Designing a minibinder against Cmr5

The target is the CRISPR type III-B/RAMP module-associated protein Cmr5, from the Terrabacteria group.

Target sequence: MKKALELVSSLEGENEEVKNIYGGLCHNFPILVRQSGLCQALAFSADKAKAKERPSKEEKARSKAHQLLLKHVGEILGVKNPLEAVQQTDAIGYMHQTRRVLSTWVYFKRFAASVLGVHTGGRDEG

Starting binder: SSEEEDAREFRELLRKFRSFNERIWSAFERGSLPKVKKTFRKELRKLRKEIKKFEKKVKKPFSPYLPLMLRELRKYSALR

In silico complex, binder last:
Amino acid sequence: MKKALELVSSLEGENEEVKNIYGGLCHNFPILVRQSGLCQALAFSADKAKAKERPSKEEKARSKAHQLLLKHVGEILGVKNPLEAVQQTDAIGYMHQTRRVLSTWVYFKRFAASVLGVHTGGRDEG
Amino acid sequence: SSEEEDAREFRELLRKFRSFNERIWSAFERGSLPKVKKTFRKELRKLRKEIKKFEKKVKKPFSPYLPLMLRELRKYSALR
């Protein structure tokens, strides 16, 4: 909870495009986790976070937003690399990691809206 | 073509997989792991068999999501 506020607040200095993309990711990430599983959601972001050879401005901002998402999930799980961590855990641990991420991410989504002033895609905010 | 048919079959499997995950996670929010496993055991086995059959039919690397779908379902299968 306190950590989520600190992490989201750290994005206040980022350019507007990074903040807007991150807000959208905050909305979409828990949906992807529920539809595809935590491991696939993290793998998607890891792929998007990869540096491209000559990225456009938008591609740089999107990569940065995914890097920040991965960093924040790592903080929730107490690990450096969340994708590696979830791949290495047993089935019971994986289910609890996933529930921890989903329950904690509610605060990231909320703070993205309140602190950064970005829309998180809105359908489930009420 | 055979490639179009494979893509169509993959999208159907992906839809089934996503629906299954949404339902299992909704159930886990309200219940224990043993209860969730009991409720979804037959569907999990069937879906896993369908995806494995598709994986054997198509060439590696048809989609990076194929091994990830199986890995996810394998974790659910390991629940007692």
């Amino acid at each position: 909870m306190k950590k989520a506020l600190e992490l989201v607040s750290s994005l206040e200095g980022e350019n507007e495009e990074v903040k807007n993309i991150y807000g959208g990711l905050c909305h979409n990430f828990p949906i992807l986790v529920r539809q595809s599983g935590l491991c696939q959601a993290l793998a998607f972001s890891a792929d998007k976070a990869k540096a491209k050879e000559r990225p456009s401005k938008e591609e740089k901002a999107r990569s940065k937003a995914h890097q920040l998402l991965l960093k924040h999930v790592g903080e929730i799980l107490g690990v450096k690399n969340p994708l590696e961590a979830v791949q290495q855990t047993d089935a019971i641990g994986y289910m609890h990691q996933t529930r921890r991420v989903l329950s904690t991410w509610v605060y990231f989504k909320r703070f993205a809206a309140s602190v950064l002033g970005v829309h998180t895609g809105g359908r489930d905010e009420g | 073509s055979s490639e179009e048919e494979d893509a169509r079959e993959f999208r159907e499997l992906l839809r089934k997989f996503r629906s299954f995950n949404e339902r299992i996670w909704s159930a886990f929010e309200r219940g224990s792991l043993p209860k969730v496993k009991k409720t979804f055991r037959k569907e999990l086995r069937k879906l896993r068999k369908e995806i494995k059959k598709f994986e054997k039919k198509v060439k590696k690397p048809f989609s990076p999501y194929l091994p990830l779908m199986l890995r996810e379902l394998r974790k659910y299968s390991a629940l007692r």

All structures and binding outcomes here are computer predictions, not measurements.

Trial 1. Is the binder's R18Q variant predicted to be worse at binding the target than the starting design? Prediction: No, it is far better. In the binder's first helix, both R18 and Q18 rest against target Q35, so the contacts alone don't explain the gain. Removing a positive charge near target R34 may help. The R18Q variant becomes the working design.

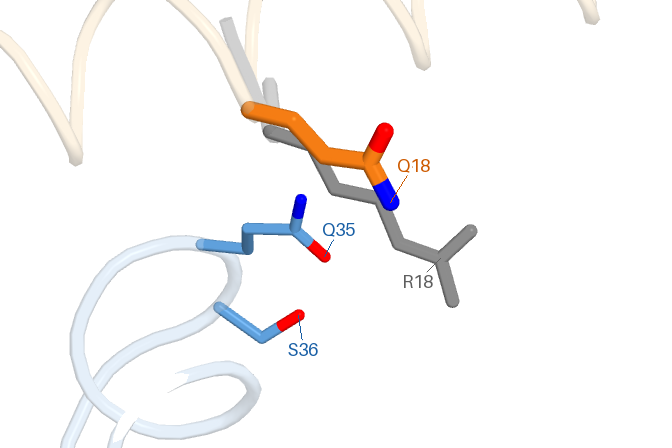
R18Q beside target Q35 and S36, with the old side chain gray, the new one orange and the target's residues blue. These views use one predicted model apiece and draw its polar contacts as dashes; the description keeps to bonds found in a majority of the models.

Trial 2. How would E72Q, in the binder's third helix, change the modelled interaction? Prediction: It would weaken it. Q72 keeps the hydrogen bond to target Y94 but no longer lies against target S36 and G37. Binder Q18 and Y65 find new contacts, while binder N21 loses its bond to the target backbone and binder E22 and L33 lose some packing. This rearrangement may cost more than it returns, and E72 stays.

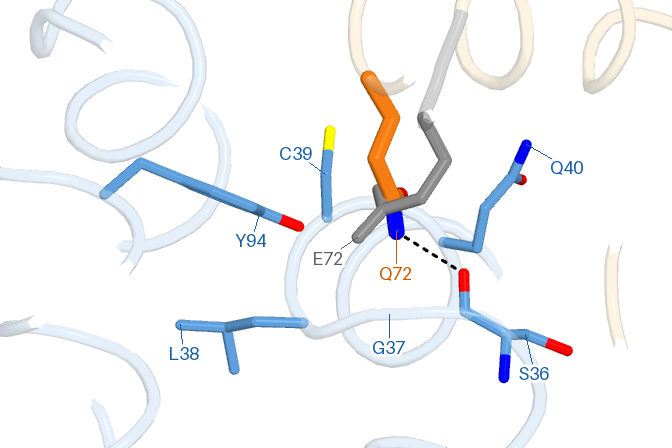
E72Q with target S36, G37, Q40 and Y94.

Trial 3. Should we expect F28Y, Y65T and K75Y together to leave binding intact, or change it? Prediction: Change it, much for the worse. In the first helix, Y28 still sits against target M95 and R99. In the third, T65 loses the tyrosine's hydrogen bond to target S36 and only grazes target Q40. Y75 bonds to the backbone of target V86, whereas the lysine also reached Q87 and T89. Binder L33 also leaves target I92 and M95. The loss cannot be assigned to one mutation, and none is kept.

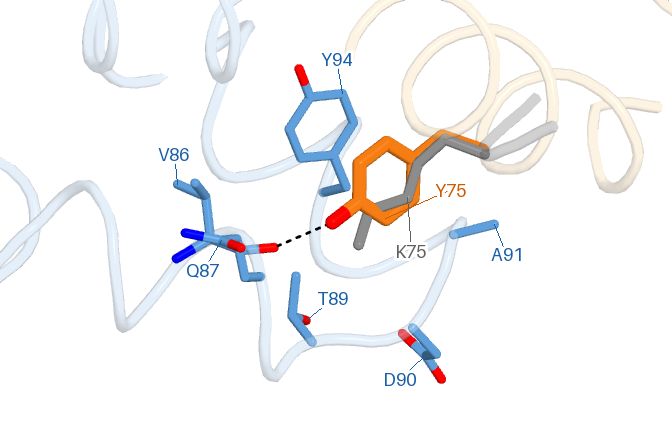
K75Y with target V86, Q87, T89 and Y94.

Trial 4. Claim: the E22M variant and the working design are predicted to bind about equally. True or false? Prediction: False; the variant binds far worse. E22, in the first helix, hydrogen-bonds to target Q35 and lies against R34, with a bond between their backbones. With methionine, the binder has no reliable placement on the target. This version of the interface may depend on the glutamate's polar grip, and E22 stays.

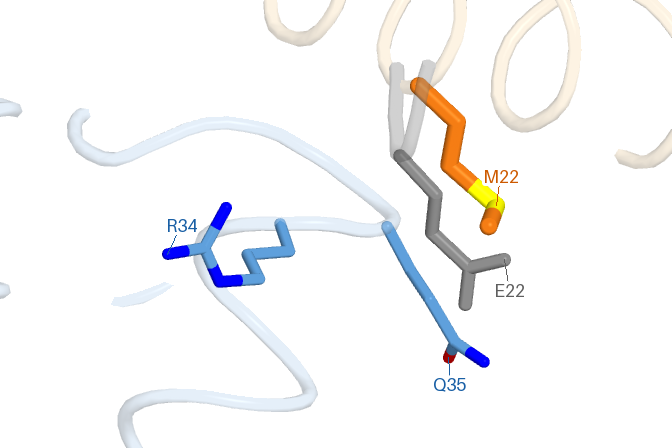
E22M next to target R34 and Q35.

Trial 5. Does combining F28Y, R30K and K75Y weaken or strengthen the modelled association? Prediction: It weakens it. Binder position 30, in the first helix, has no lasting contact as either residue. Y28 stays against target M95 and R99 but loses the backbone hydrogen bond to R99. Y75 adds packing on target D90 and A91 while giving up bonds to the Q87 and T89 backbone. The lost bonds may outweigh the added packing, though no mutation is isolated. The working design is unchanged.

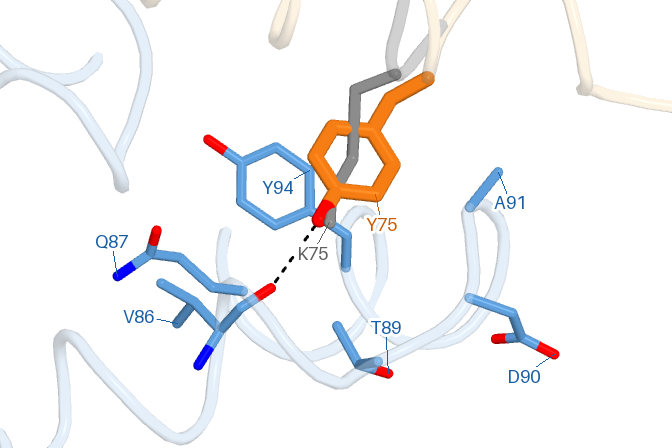
K75Y with target V86, D90, A91 and Y94.

Trial 6. Would the N21H variant be preferred over the working design for engaging the target? Prediction: No, the working design binds far better. N21, in the first helix, touches target Q35 and hydrogen-bonds to its backbone. The histidine variant yields no dependable complex, perhaps because the larger ring cannot be seated with the rest of the interface as it stands. N21 stays.

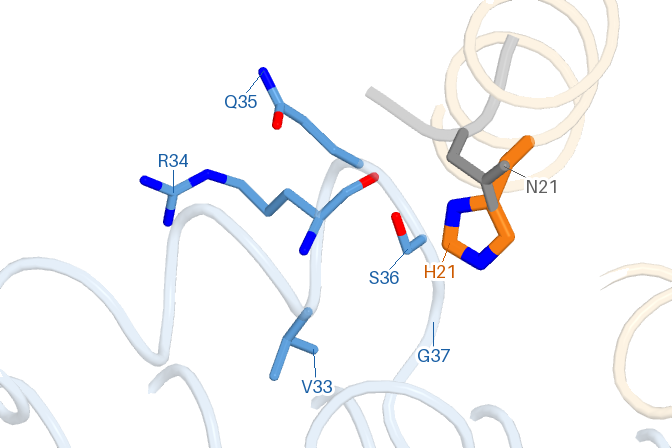
N21H beside the target stretch from V33 to G37.

Trial 7. Is the F28W variant predicted to bind worse than the working design? Prediction: Yes, it is worse. Tryptophan keeps the packing on target M95 and R99 and reaches H96, but the backbone hydrogen bond to R99 disappears. The bulkier ring may shift the binder's helix, so touching more of the target need not mean a better fit. F28 stays.

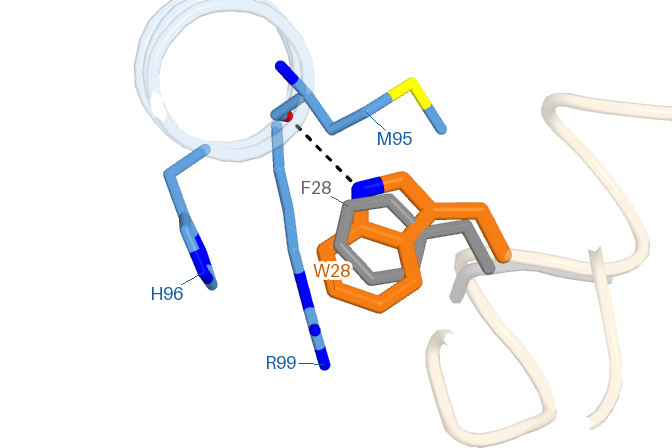
F28W against target M95, H96 and R99.

Trial 8. How would Q18L, L33E and L68I together change the modelled interaction? Prediction: They would weaken it greatly. Binder Q18 touches target Q35, L33 in the second helix covers target I92 and M95, and L68 in the third meets target Q40. The variant has no trustworthy placement. A charge facing hydrophobic I92 and M95 is a plausible cost, but any of the mutations could be responsible. All are dropped.

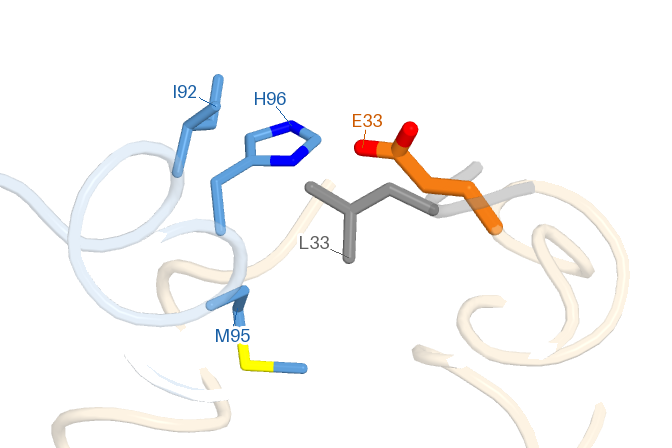
L33E near target I92, M95 and H96, with the variant overlaid on the earlier design's pose.

Trial 9. Should we expect Q18K, N21S and E72D to leave binding intact, or change it? Prediction: Change it, much for the worse. No convincing complex emerges. Lysine restores a positive charge beside target Q35, while the shorter serine and aspartate may fall short of the target's Q35 backbone and Y94, respectively. These possibilities cannot be separated, and the working design stands.

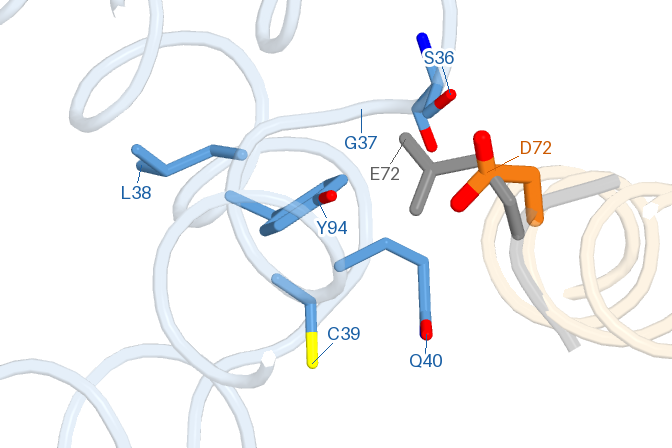
E72D with target S36, G37 and Y94.

Trial 10. Claim: the variant with F17L, Q18L and E22M is predicted to bind about as well as the working design. True or false? Prediction: False; it binds far worse. These first-helix positions normally meet target R34, Q35 and S36, and the variant finds no settled position. E22M alone had the same effect, so this says little about either leucine. None is carried forward.

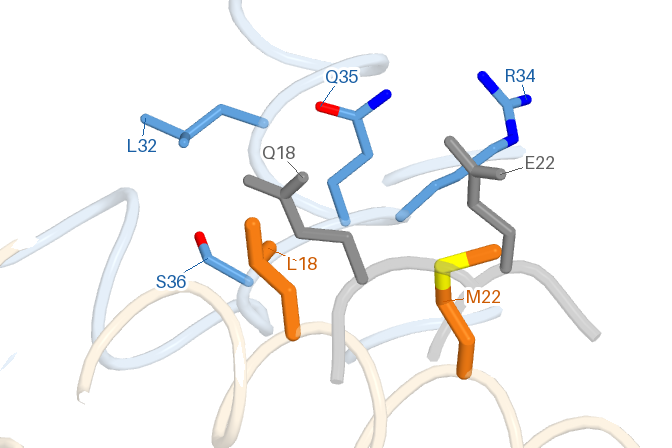
E22M and Q18L near target R34, Q35 and S36.

Trial 11. Does F17L alone weaken or strengthen the modelled association? Prediction: It weakens it greatly. Binder F17 lies against target S36, and with leucine the complex becomes uncertain. The broad, flat ring may provide support that a smaller, branched side chain cannot. F17 stays.

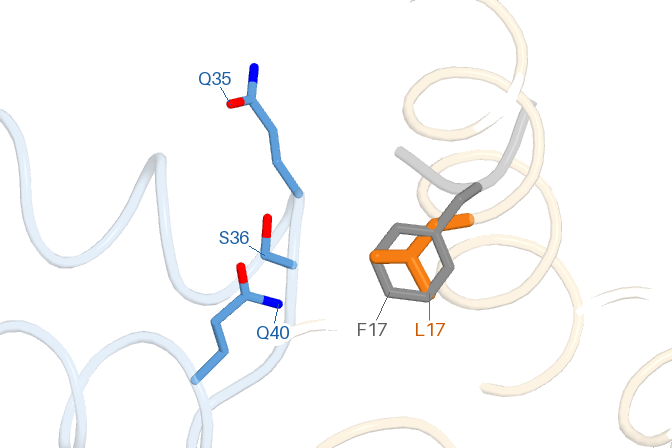
F17L near target Q35, S36 and Q40.

Trial 12. Would the Q18L variant be preferred over the working design for engaging the target? Prediction: No, the working design binds far better. The leucine variant cannot be placed reliably, so its contact with target Q35 is unknown. Taken with trial 1, this suggests that removing arginine's charge is not enough: this polar patch seems to suit a neutral side chain that can hydrogen-bond. Q18 stays.

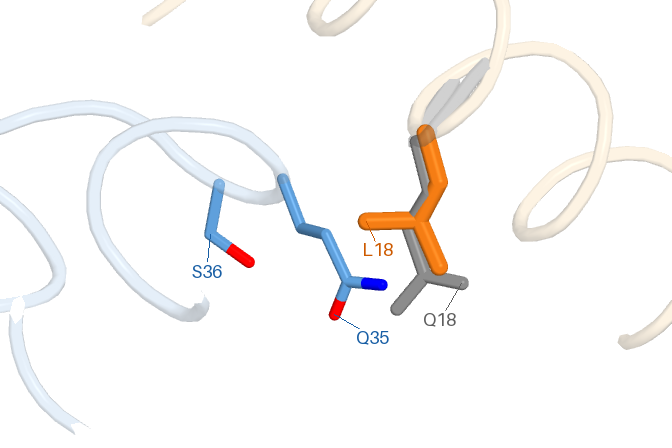
Q18L beside target Q35 and S36, with the variant overlaid on the earlier design's pose.

Trial 13. Is the F17M variant predicted to bind worse than the working design? Prediction: Yes, far worse. Flexible methionine, like leucine, leaves the binder without a clear placement. Hydrophobicity alone appears insufficient against target S36, which points to the shape of the aromatic ring. F17 is retained.

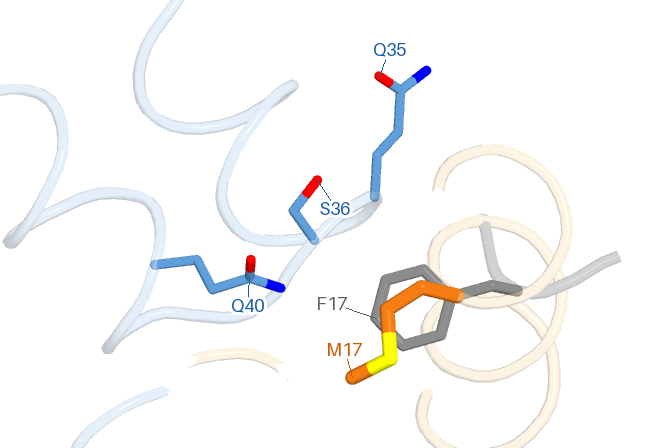
F17M near target Q35, S36 and Q40.

Trial 14. How would N21H, E72Q and K75Y together change the modelled interaction? Prediction: They would strengthen it greatly. Where N21 bonded to the backbone of target Q35, H21 bonds to that of V33, R34 and G37. Q72 keeps its hydrogen bond to target Y94 and adds bonds to Q40 and the S36 backbone. Y75 retains the lysine's bonds to the target's V86, Q87 and T89 backbone and packs across T89, D90, A91 and Y94. Binder Q18 now bonds to target S36 and binder W25 reaches target R99, while binder E22 loses its hydrogen bonds. N21H and E72Q were each unfavorable alone, and K75Y had appeared only in unfavorable combinations, so they probably cooperate in a slightly different seating. All three enter the working design.

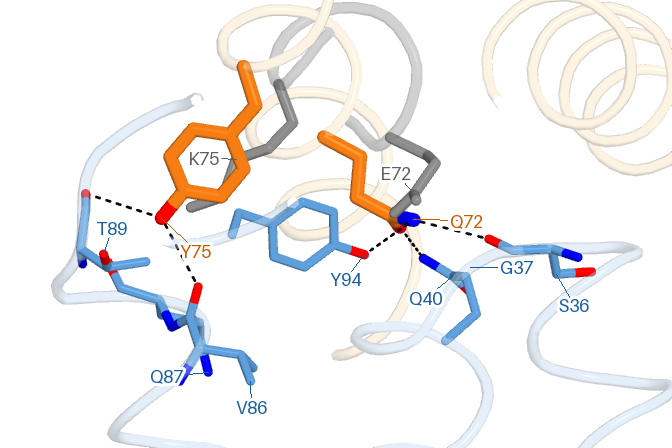
K75Y and E72Q with target S36, Q40, V86, Q87, T89 and Y94.

Trial 15. Should we expect E22F to leave binding intact, or change it? Prediction: Leave it about intact. Binder E22 now merely touches target Q35, and F22 makes no persistent contact. The contrast with E22M suggests that this position matters less once its hydrogen bonds are gone. With no clear gain, E22 stays.

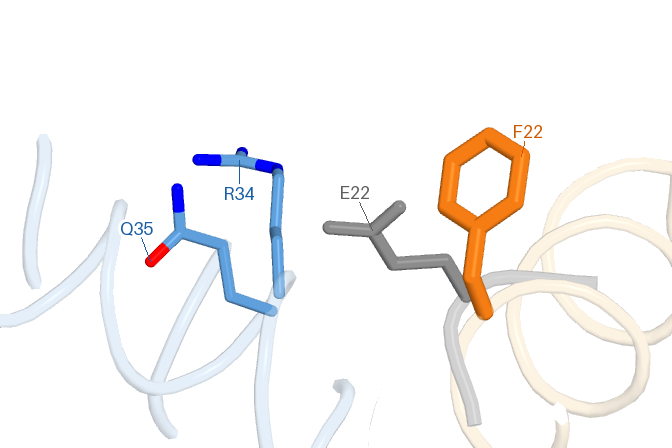
E22F next to target R34 and Q35.

Trial 16. Claim: the variant with Q72R, A78V and L79K is predicted to bind about as well as the working design. True or false? Prediction: False; it binds far worse. No reliable complex forms from these third-helix mutations. Arginine may disrupt Q72's bonds to target S36, Q40 and Y94, and valine adds bulk where A78 skims target A91. Lysine brings a charge where L79 covers the target's hydrophobic A91, I92 and M95. The cause is unresolved, and all are discarded.

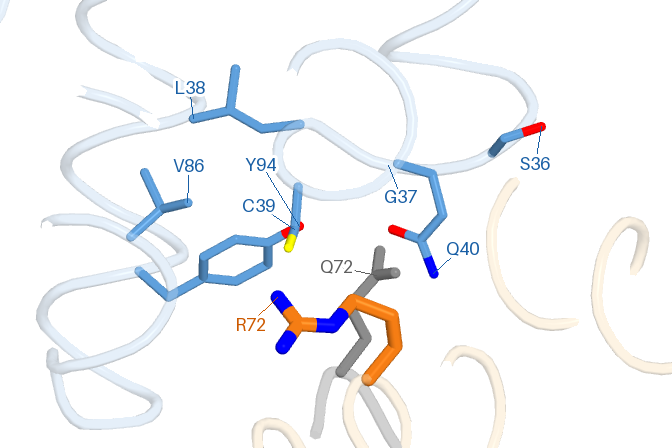
Q72R with target S36, C39, Q40 and Y94.

Trial 17. Does R71Y weaken or strengthen the modelled association? Prediction: It weakens it greatly. R71, in the third helix, only brushes target Q87, yet the tyrosine variant has no dependable placement. So faint a contact does not explain the loss. R71 stays.

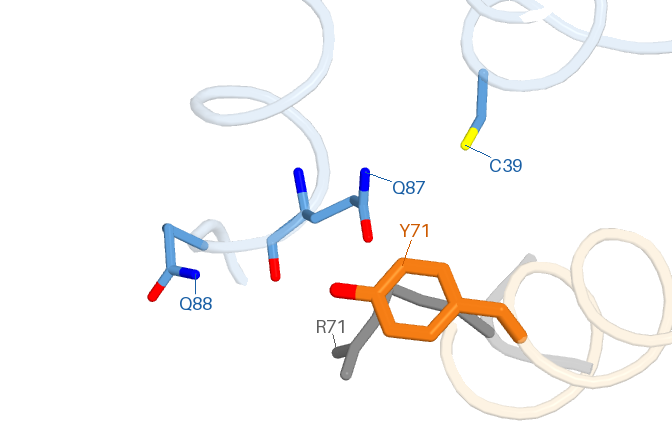
R71Y near target C39, Q87 and Q88.

Trial 18. Would the F28Y variant be preferred over the working design for engaging the target? Prediction: Yes, it binds better. Both rings rest on target M95 and R99, so the contacts show no clear reason. A hydroxyl may suit the polar surroundings of R99 without tryptophan's bulk. The earlier losses involving F28Y came with other mutations and a different working design. This time it is kept.

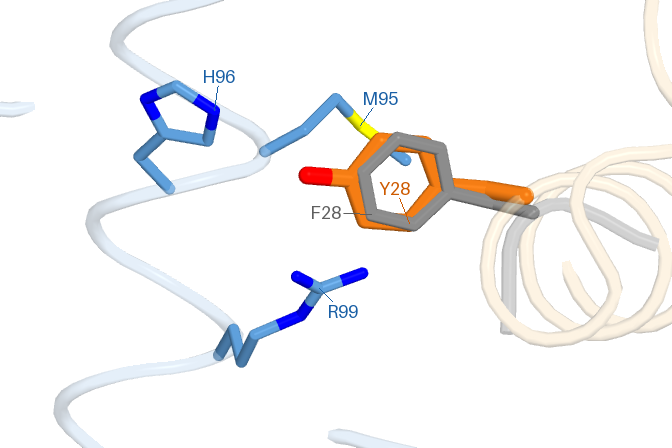
F28Y against target M95, H96 and R99.

The best design overall carries R18Q, N21H, F28Y, E72Q and K75Y. It is predicted to bind far better than the starting design, with a confidently modelled interface.

Final binder: SSEEEDAREFRELLRKFQSFHERIWSAYERGSLPKVKKTFRKELRKLRKEIKKFEKKVKKPFSPYLPLMLRQLRYYSALR

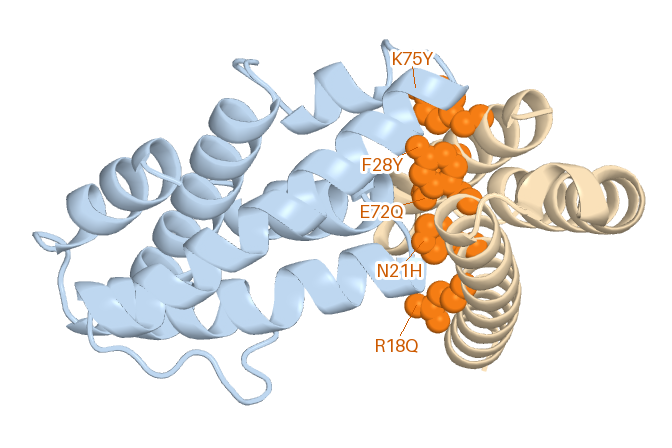
The whole final complex, with the target pale blue, the binder pale orange and the side chains that differ from the start as orange spheres.

Along the target's V33 to Q40 stretch, the predictions favor an aromatic F17 and neutral hydrogen-bonding side chains at binder positions 18, 21 and 72. H21 and Q72 are favored as a set with Y75, which engages the target's V86 to Y94 region. Around target M95 and R99, they favor Y28 beside binder W25, with binder L79 covering target A91 and M95. W25 was never varied and L79 never varied alone, so their roles are inferred mainly from contacts. Binder position 22 tolerates phenylalanine once H21, Q72 and Y75 are present.

The predictions argue against leucine or methionine at binder position 17, arginine or leucine at 18, tryptophan at 28, tyrosine at 71, and introducing H21 or Q72 alone. More tentatively, they discourage charges facing the target's hydrophobic A91, I92 and M95.